The target was a (2Fe-2S) ferredoxin domain-containing protein from a Spirochaetales bacterium.

Target sequence: MNGRKIVIEVCMGSSCFSRGNKRNLELLQEYLRQENLEHLVDLRGRLCSGSCKKGPNITIDGHLYSGVTPSLLKTLLETLRNGKGTEHG

Starting minibinder: PNYIDFFYPLAKYEKDKDKEKVIAAAKELLKENPDALKEVRALAEDFKDLPEYKEVLEDAVKELEKLA

A model of the two together, with the target as the first chain:
Amino acid sequence: MNGRKIVIEVCMGSSCFSRGNKRNLELLQEYLRQENLEHLVDLRGRLCSGSCKKGPNITIDGHLYSGVTPSLLKTLLETLRNGKGTEHG
Amino acid sequence: PNYIDFFYPLAKYEKDKDKEKVIAAAKELLKENPDALKEVRALAEDFKDLPEYKEVLEDAVKELEKLA
Repeated sequence: MNGRKIVIEVCMGSSCFSRGNKRNLELLQEYLRQENLEHLVDLRGRLCSGSCKKGPNITIDGHLYSGVTPSLLKTLLETLRNGKGTEHG
Repeated sequence: PNYIDFFYPLAKYEKDKDKEKVIAAAKELLKENPDALKEVRALAEDFKDLPEYKEVLEDAVKELEKLA
């Protein structure tokens, strides 16, 4: 497979973890598995020491999203699944 | 370095209480990243407000120290 993977980074800092990234990680795994998208996404965990005041933080394709709820995360994933429709336009 | 394979068992620890999975994942991190001991120590301090996770992270640090 020669396509580029979309890089998703989940903040593992204690604040992000406790405020929602523990659940967000479960949701990510479930969504990617159910939709058979694991080969399109490079899912990463980052160690981040404690500045996540607006957490939980997730980076998708280099773009930082703060305060990520499960609802927002699903919307972002559906947008990625539908292709490159999130390009400016 | 990517810590996602460590993050999975840590996230599940609340439910399954399986210290051995967390420790095993930490050992795998050390194989991939020579700084893993330093990073897990820092994470244990970061998790001071979550004592259940801090405890398992400190146990993982002790096991990594035996290998380093």

All structures and binding outcomes here are computer predictions, not measurements.

## Variant 1: positions 39 and 46

The binder edits were Glu39 to Tyr and Asp46 to Leu. Glu39 had touched target Leu47, while Asp46 had hydrogen-bonded to the side chain and backbone of target Ser14. Predicted affinity fell sharply, and the binder could not be placed reliably. Leucine's side chain cannot hydrogen-bond, which may explain this, though Tyr39 could share the blame.

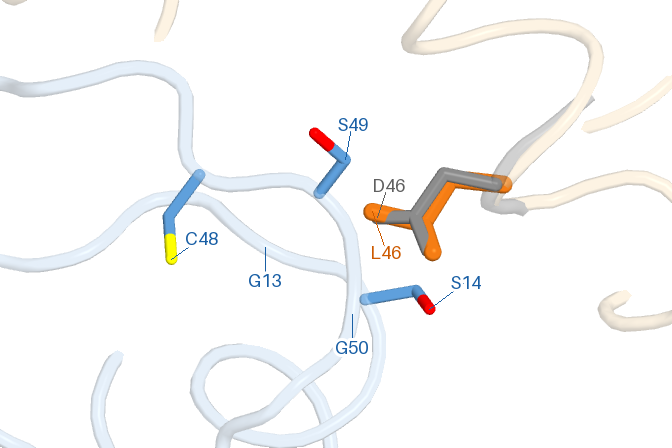
Asp46 to Leu, overlaid on the earlier pose near target Ser14, with the old side chain gray, the new one orange and target residues blue. The close-ups each come from a single predicted structure, whose polar contacts are dashed; some don't hold up in repeat predictions, and the text doesn't count them.

## Variant 2: positions 2, 4 and 14

This variant combined Asn2 to Tyr, Ile4 to Tyr and Glu14 to Asp. Asn2 had hydrogen-bonded to the target backbone at Leu43 and Gly45, Ile4 had rested against target Leu25 and strand residues 43–45, and Glu14 had formed a salt bridge with target Lys22.

It was a poorer predicted binder than the start. Tyr2 lost the hydrogen bonds, Tyr4 traded some strand contact for a hydrogen bond to target Gln29, and Asp14 kept the bridge but sat near target Glu26. Looser strand contact and charge repulsion were both plausible causes.

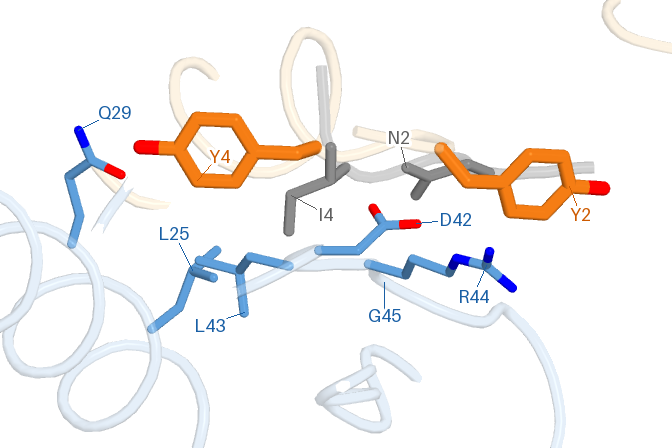
Ile4 to Tyr and Asn2 to Tyr beside target Leu25, Gln29 and Arg44.

## Variant 3: positions 7 and 8

Phe7 to Leu and Tyr8 to Leu altered the binder's first helix. Phe7 had contacted target Val10, Met12, Phe17 and Leu25, and Tyr8 target Leu25 and Gln29. Predicted affinity rose, and this became the working design.

Leu7 lay against target Met12, Gly45 and Leu47, Leu8 kept its predecessor's partners, and binder Lys12 gained a hydrogen bond to target Gln29. Smaller hydrophobic side chains may have seated the helix better.

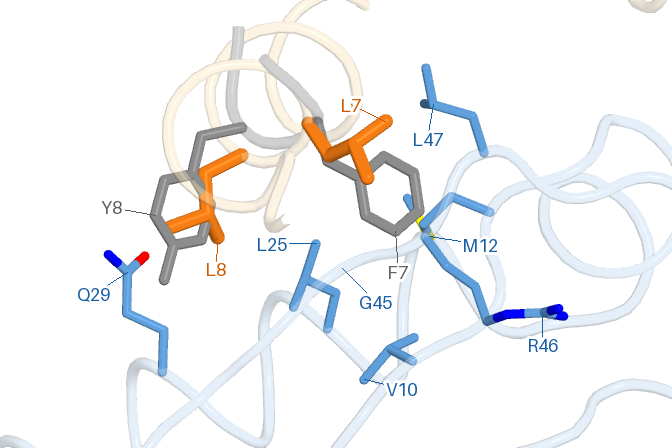
Phe7 to Leu and Tyr8 to Leu among target Met12, Leu25, Gln29 and Leu47.

## Variant 4: positions 46, 47 and 50

Next came Asp46 to Glu, Phe47 to Met and Leu50 to Ile. On the target, Asp46 had held Ser14, Phe47 had covered Gly13, Ser14 and Phe17, and Leu50 had touched Ser18. The combination was predicted to diminish binding. Glu46 kept only its backbone hydrogen bond to target Ser14, and Met47 lost target Gly13, suggesting a poorer fit around the serine.

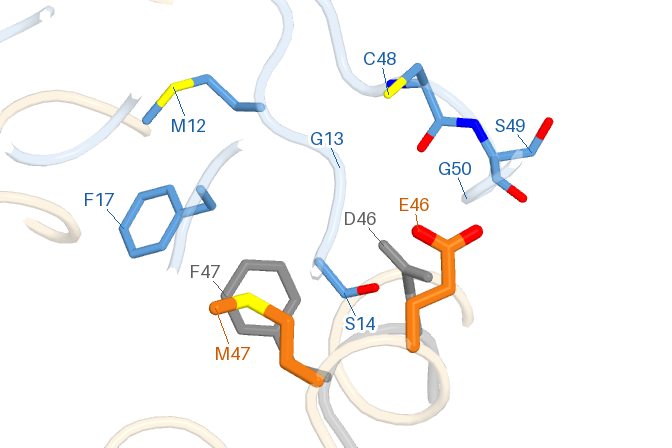
Asp46 to Glu and Phe47 to Met near target Gly13, Ser14 and Phe17.

## Variant 5: positions 3 and 7

Tyr3 to Val accompanied Leu7 to Phe. Both old residues had touched target Leu47, and Tyr3 had paired its backbone with target Gly45. Predicted affinity was lower. Both Val3 and binder Asn2 lacked the hydrogen bonds to Gly45, so the edits may have disturbed the N-terminus's alignment with the target strand.

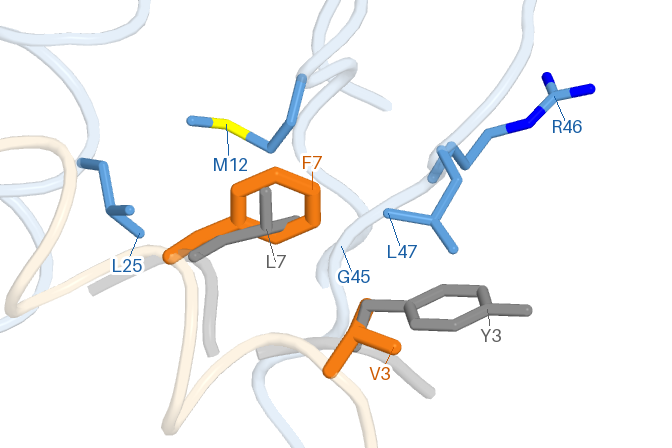
Leu7 to Phe and Tyr3 to Val by target Met12, Gly45 and Leu47.

## Variant 6: positions 7, 8 and 50

The edits Leu7 to Phe, Leu8 to Tyr and Leu50 to Met replaced leucines that had faced target Met12, Leu25 and Ser18, respectively. Together they were predicted to be deleterious. Met50 added target Phe17, but Phe7 lost target Gly45 and Leu47, consistent with leucine suiting that surface better.

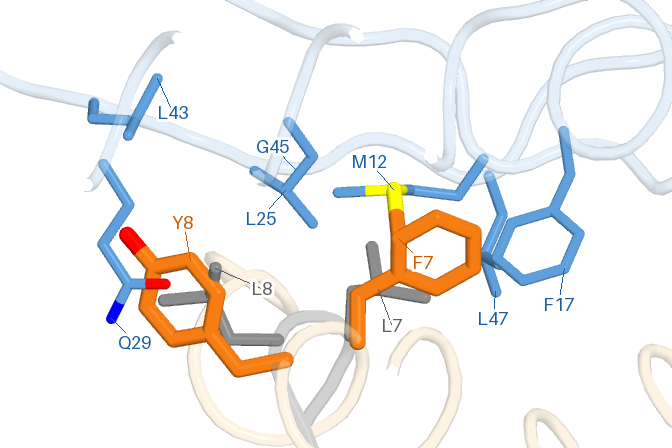
Leu7 to Phe and Leu8 to Tyr with target Met12, Leu25 and Gln29.

## Variant 7: position 10

Leu10 to Ile changed a residue lying against target Phe17. It was predicted to be neutral, and the working design kept leucine. Ile10 made the same contact, so either hydrophobic shape apparently served.

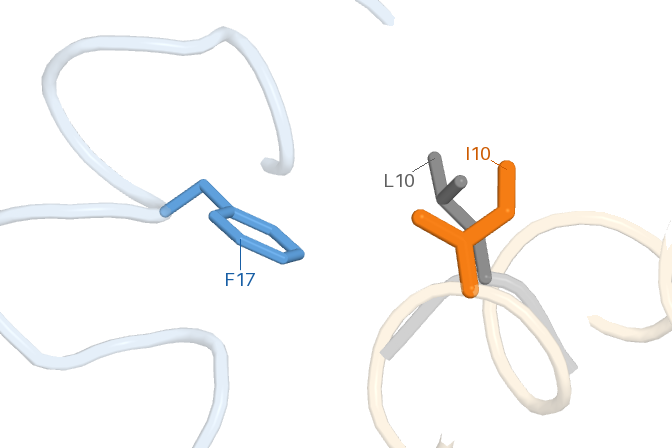
Leu10 to Ile next to target Phe17.

## Variant 8: positions 7 and 10

Leu7 to Pro was paired with Leu10 to Ile. Leu7 had touched target Met12, Gly45 and Leu47, and Leu10 target Phe17. This was a far poorer predicted binder, with no dependable bound arrangement. Since Ile10 alone was neutral, proline was the likely cause: it lacks a backbone NH and tends to disrupt helices.

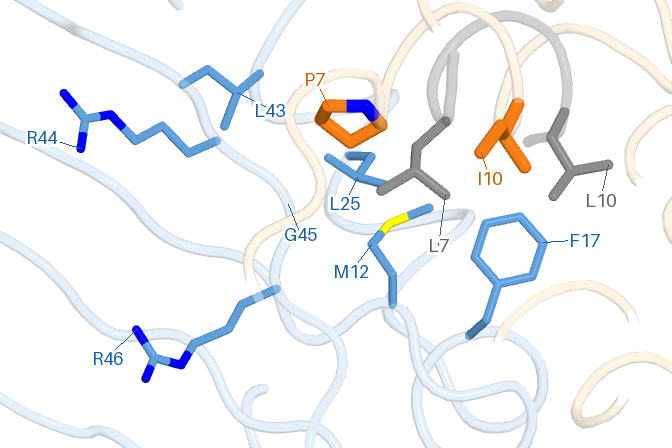
Leu7 to Pro and Leu10 to Ile near target Met12, Phe17 and Gly45.

## Variant 9: positions 4 and 8

Ile4 to Leu and Leu8 to Tyr changed two neighbors of target Leu25, with Ile4 also reaching the target strand. Predicted affinity fell. Leu4 no longer touched target Gly45, and binder Lys12 lost its hydrogen bond to target Gln29. A subtle shape mismatch was possible, but neither edit was isolated.

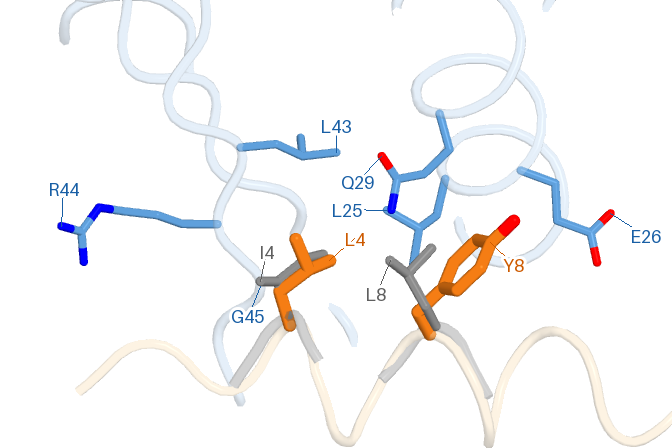
Ile4 to Leu and Leu8 to Tyr around target Leu25, Gln29 and Gly45.

## Variant 10: position 47

Phe47 to Leu removed the ring covering target Gly13, Ser14 and Phe17. The edit was predicted to be deleterious. The leucine missed Gly13, and binder Asp46 lost part of its hydrogen bonding to Ser14. The ring probably both filled space and helped position its neighbor.

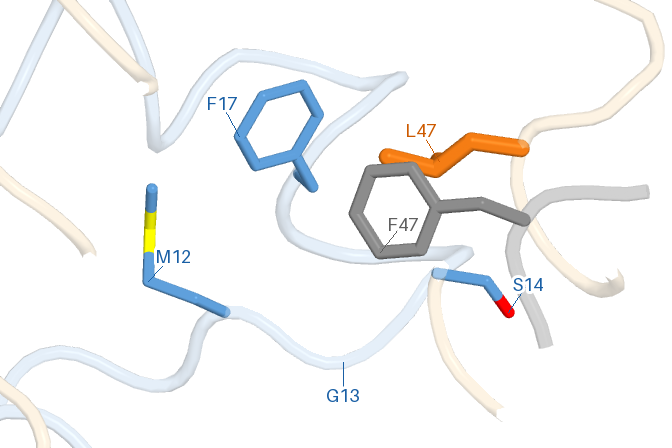
Phe47 to Leu against target Gly13, Ser14 and Phe17.

## Variant 11: positions 3, 8 and 46

This variant carried Tyr3 to His, Leu8 to Met and Asp46 to Glu. The old residues' target partners were Gly45 and Leu47 for Tyr3, Leu25 and Gln29 for Leu8, and Ser14 for Asp46. Predicted affinity was much lower. Glu46 lost the side-chain-to-side-chain hydrogen bond with Ser14, and binder Phe47 lost target Gly13. Most contacts survived, however, leaving the size of the drop unexplained.

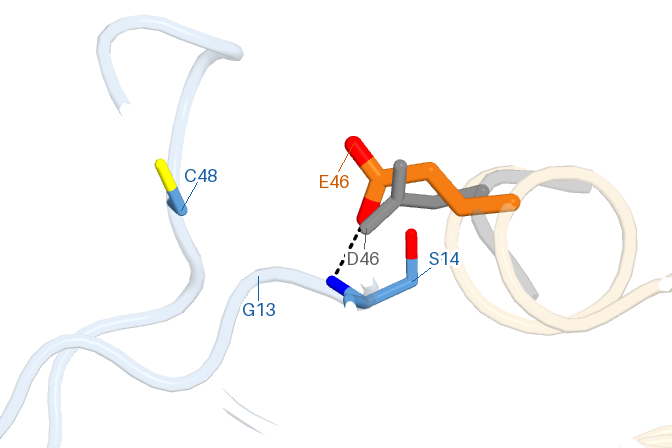
Asp46 to Glu beside target Gly13, Ser14 and Cys48.

## Variant 12: positions 10, 11 and 46

Leu10 to Val, Ala11 to Glu and Asp46 to Arg changed residues touching target Phe17, Lys22 and Ser14, respectively. They were predicted to diminish binding greatly, and no trustworthy complex emerged. A long, positive arginine seemed an unlikely substitute for aspartate, although the other edits may have contributed.

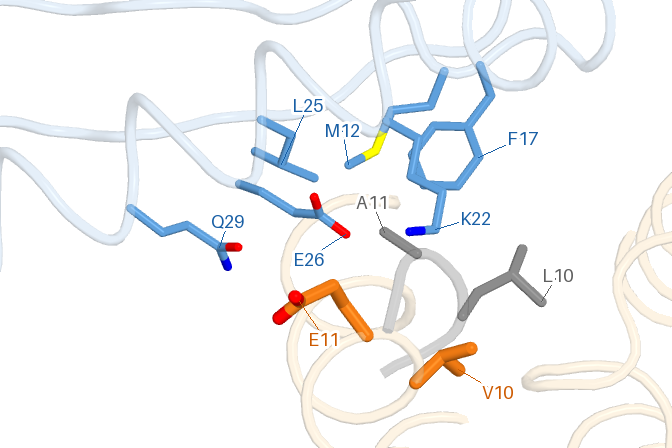
Ala11 to Glu and Leu10 to Val near target Phe17, Lys22 and Glu26.

## Variant 13: position 43

Leu43 to Tyr, in the binder's third helix, replaced a contact with target Leu47. It was predicted to boost binding and joined the working design. Tyr43 kept that contact, reached target Met12 and hydrogen-bonded to its backbone, while binder Phe6 also met target Leu47. Tyrosine probably suited this spot by offering a ring to the hydrophobic side chains and a hydroxyl to the backbone.

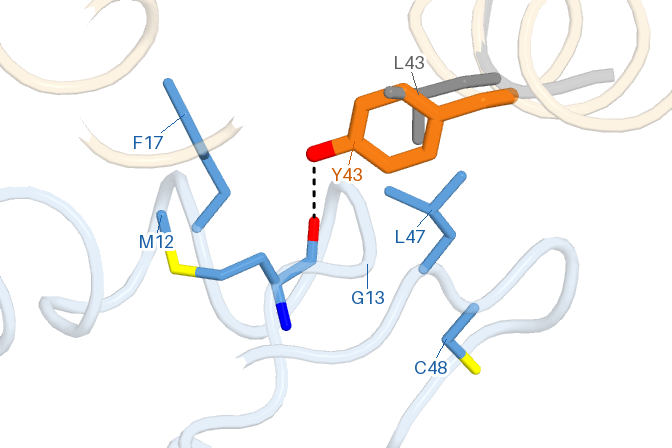
Leu43 to Tyr with target Met12 and Leu47.

## Variant 14: positions 1, 12 and 54

The edits were Pro1 to Ser, Lys12 to Arg and Lys54 to His. Pro1 had grazed target Arg44 and Gly45, Lys12 had contacted target Glu26 and Gln29, and Lys54 had no lasting partner.

Predicted affinity was higher, and all three were carried forward. Arg12 kept Glu26 but lost the Gln29 hydrogen bond, Ser1 and His54 made no persistent contact, and binder Phe47 regained target Gly13, lost in variant 13. These contacts did not clearly explain the gain.

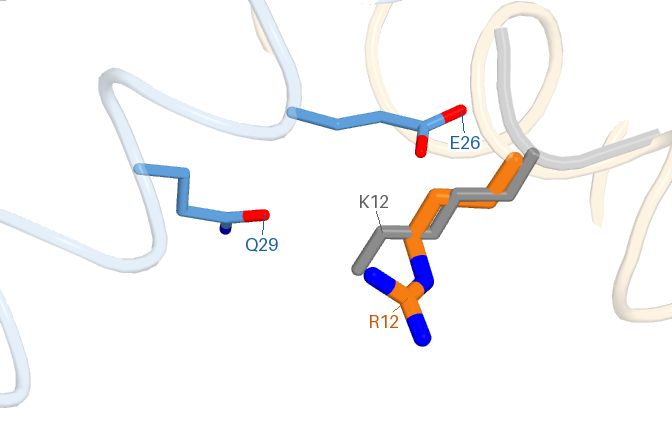
Lys12 to Arg by target Glu26 and Gln29.

## Variant 15: positions 43, 46 and 47

Tyr43 to Val, Asp46 to His and Phe47 to Tyr altered the binder face covering target Met12 through Ser14. Predicted affinity fell steeply. Val43 lost Met12, and His46 lost the hydrogen bond between side chains at Ser14. Although Tyr47 bonded to Met12's backbone, binder Tyr3, Phe6 and Leu7 all left target Leu47, suggesting that the disruption spread.

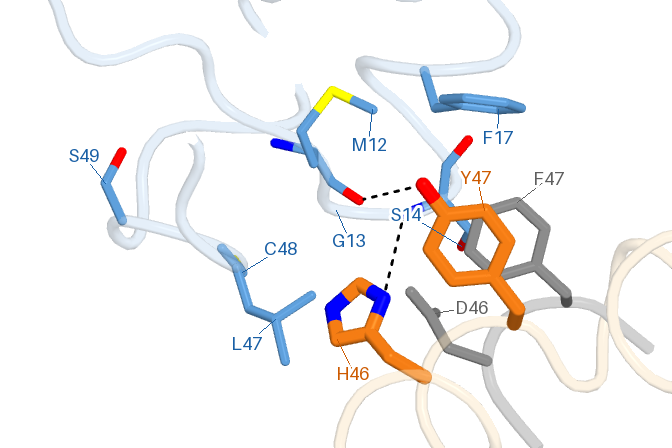
Asp46 to His and Phe47 to Tyr near target Met12, Ser14 and Phe17.

## Variant 16: positions 14, 46 and 47

Glu14 to Gln, Asp46 to Asn and Phe47 to Tyr changed partners of target Lys22, Ser14 and Phe17, respectively. The result was a much poorer predicted binder. Gln14 lost the salt bridge, while Asn46 kept the Ser14 bonds. The binder shifted, with Tyr47 again bonding to target Met12 and the same residues leaving target Leu47. The added hydroxyl may have pulled it out of position, though that edit was never tested alone.

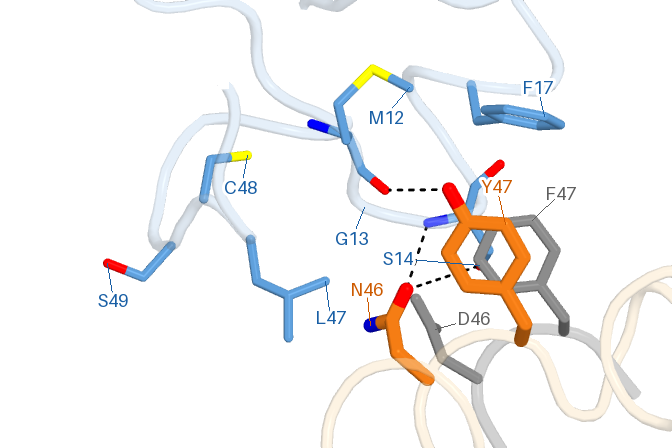
Phe47 to Tyr and Asp46 to Asn among target Met12, Ser14 and Leu47.

## What the predictions favor

The best design was variant 14, a far better predicted binder than the start: SNYIDFLLPLARYEKDKDKEKVIAAAKELLKENPDALKEVRAYAEDFKDLPEYHEVLEDAVKELEKLA

It carried Ser1, Leu7, Leu8, Arg12, Tyr43 and His54.

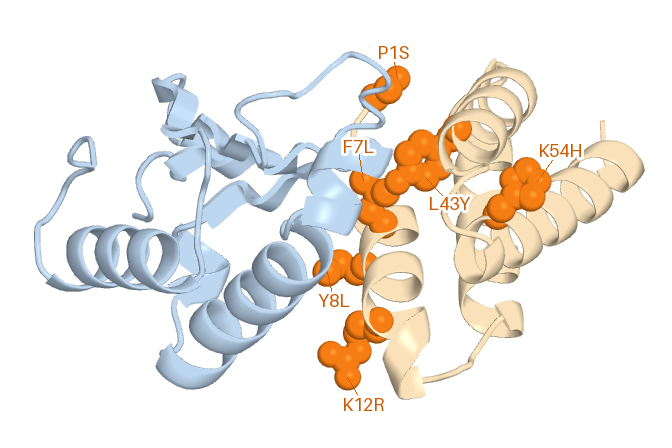
The final complex, with the target pale blue, the binder pale orange and side chains that differ from the start as orange spheres.

The predictions favor an N-terminus hydrogen-bonded to target Gly45 through Asn2 and Tyr3, followed by aliphatic side chains at binder positions 4, 7 and 8 over target Met12, Leu25 and the strand. Position 10 accepted leucine or isoleucine against target Phe17, and binder Glu14 and Lys15 complemented the charges of target Lys22 and Glu26.

On the binder's third helix, single edits supported tyrosine at 43, reaching target Met12's backbone, and phenylalanine at 47, covering target Gly13, Ser14 and Phe17. The short, hydrogen-bonding Asp46 also appeared worth keeping: every variant replacing it fared worse, though always with other edits present. With the same caveat, the predictions argue against aromatics at 4, 7 and 8, tyrosine at 47 and, especially, proline at 7.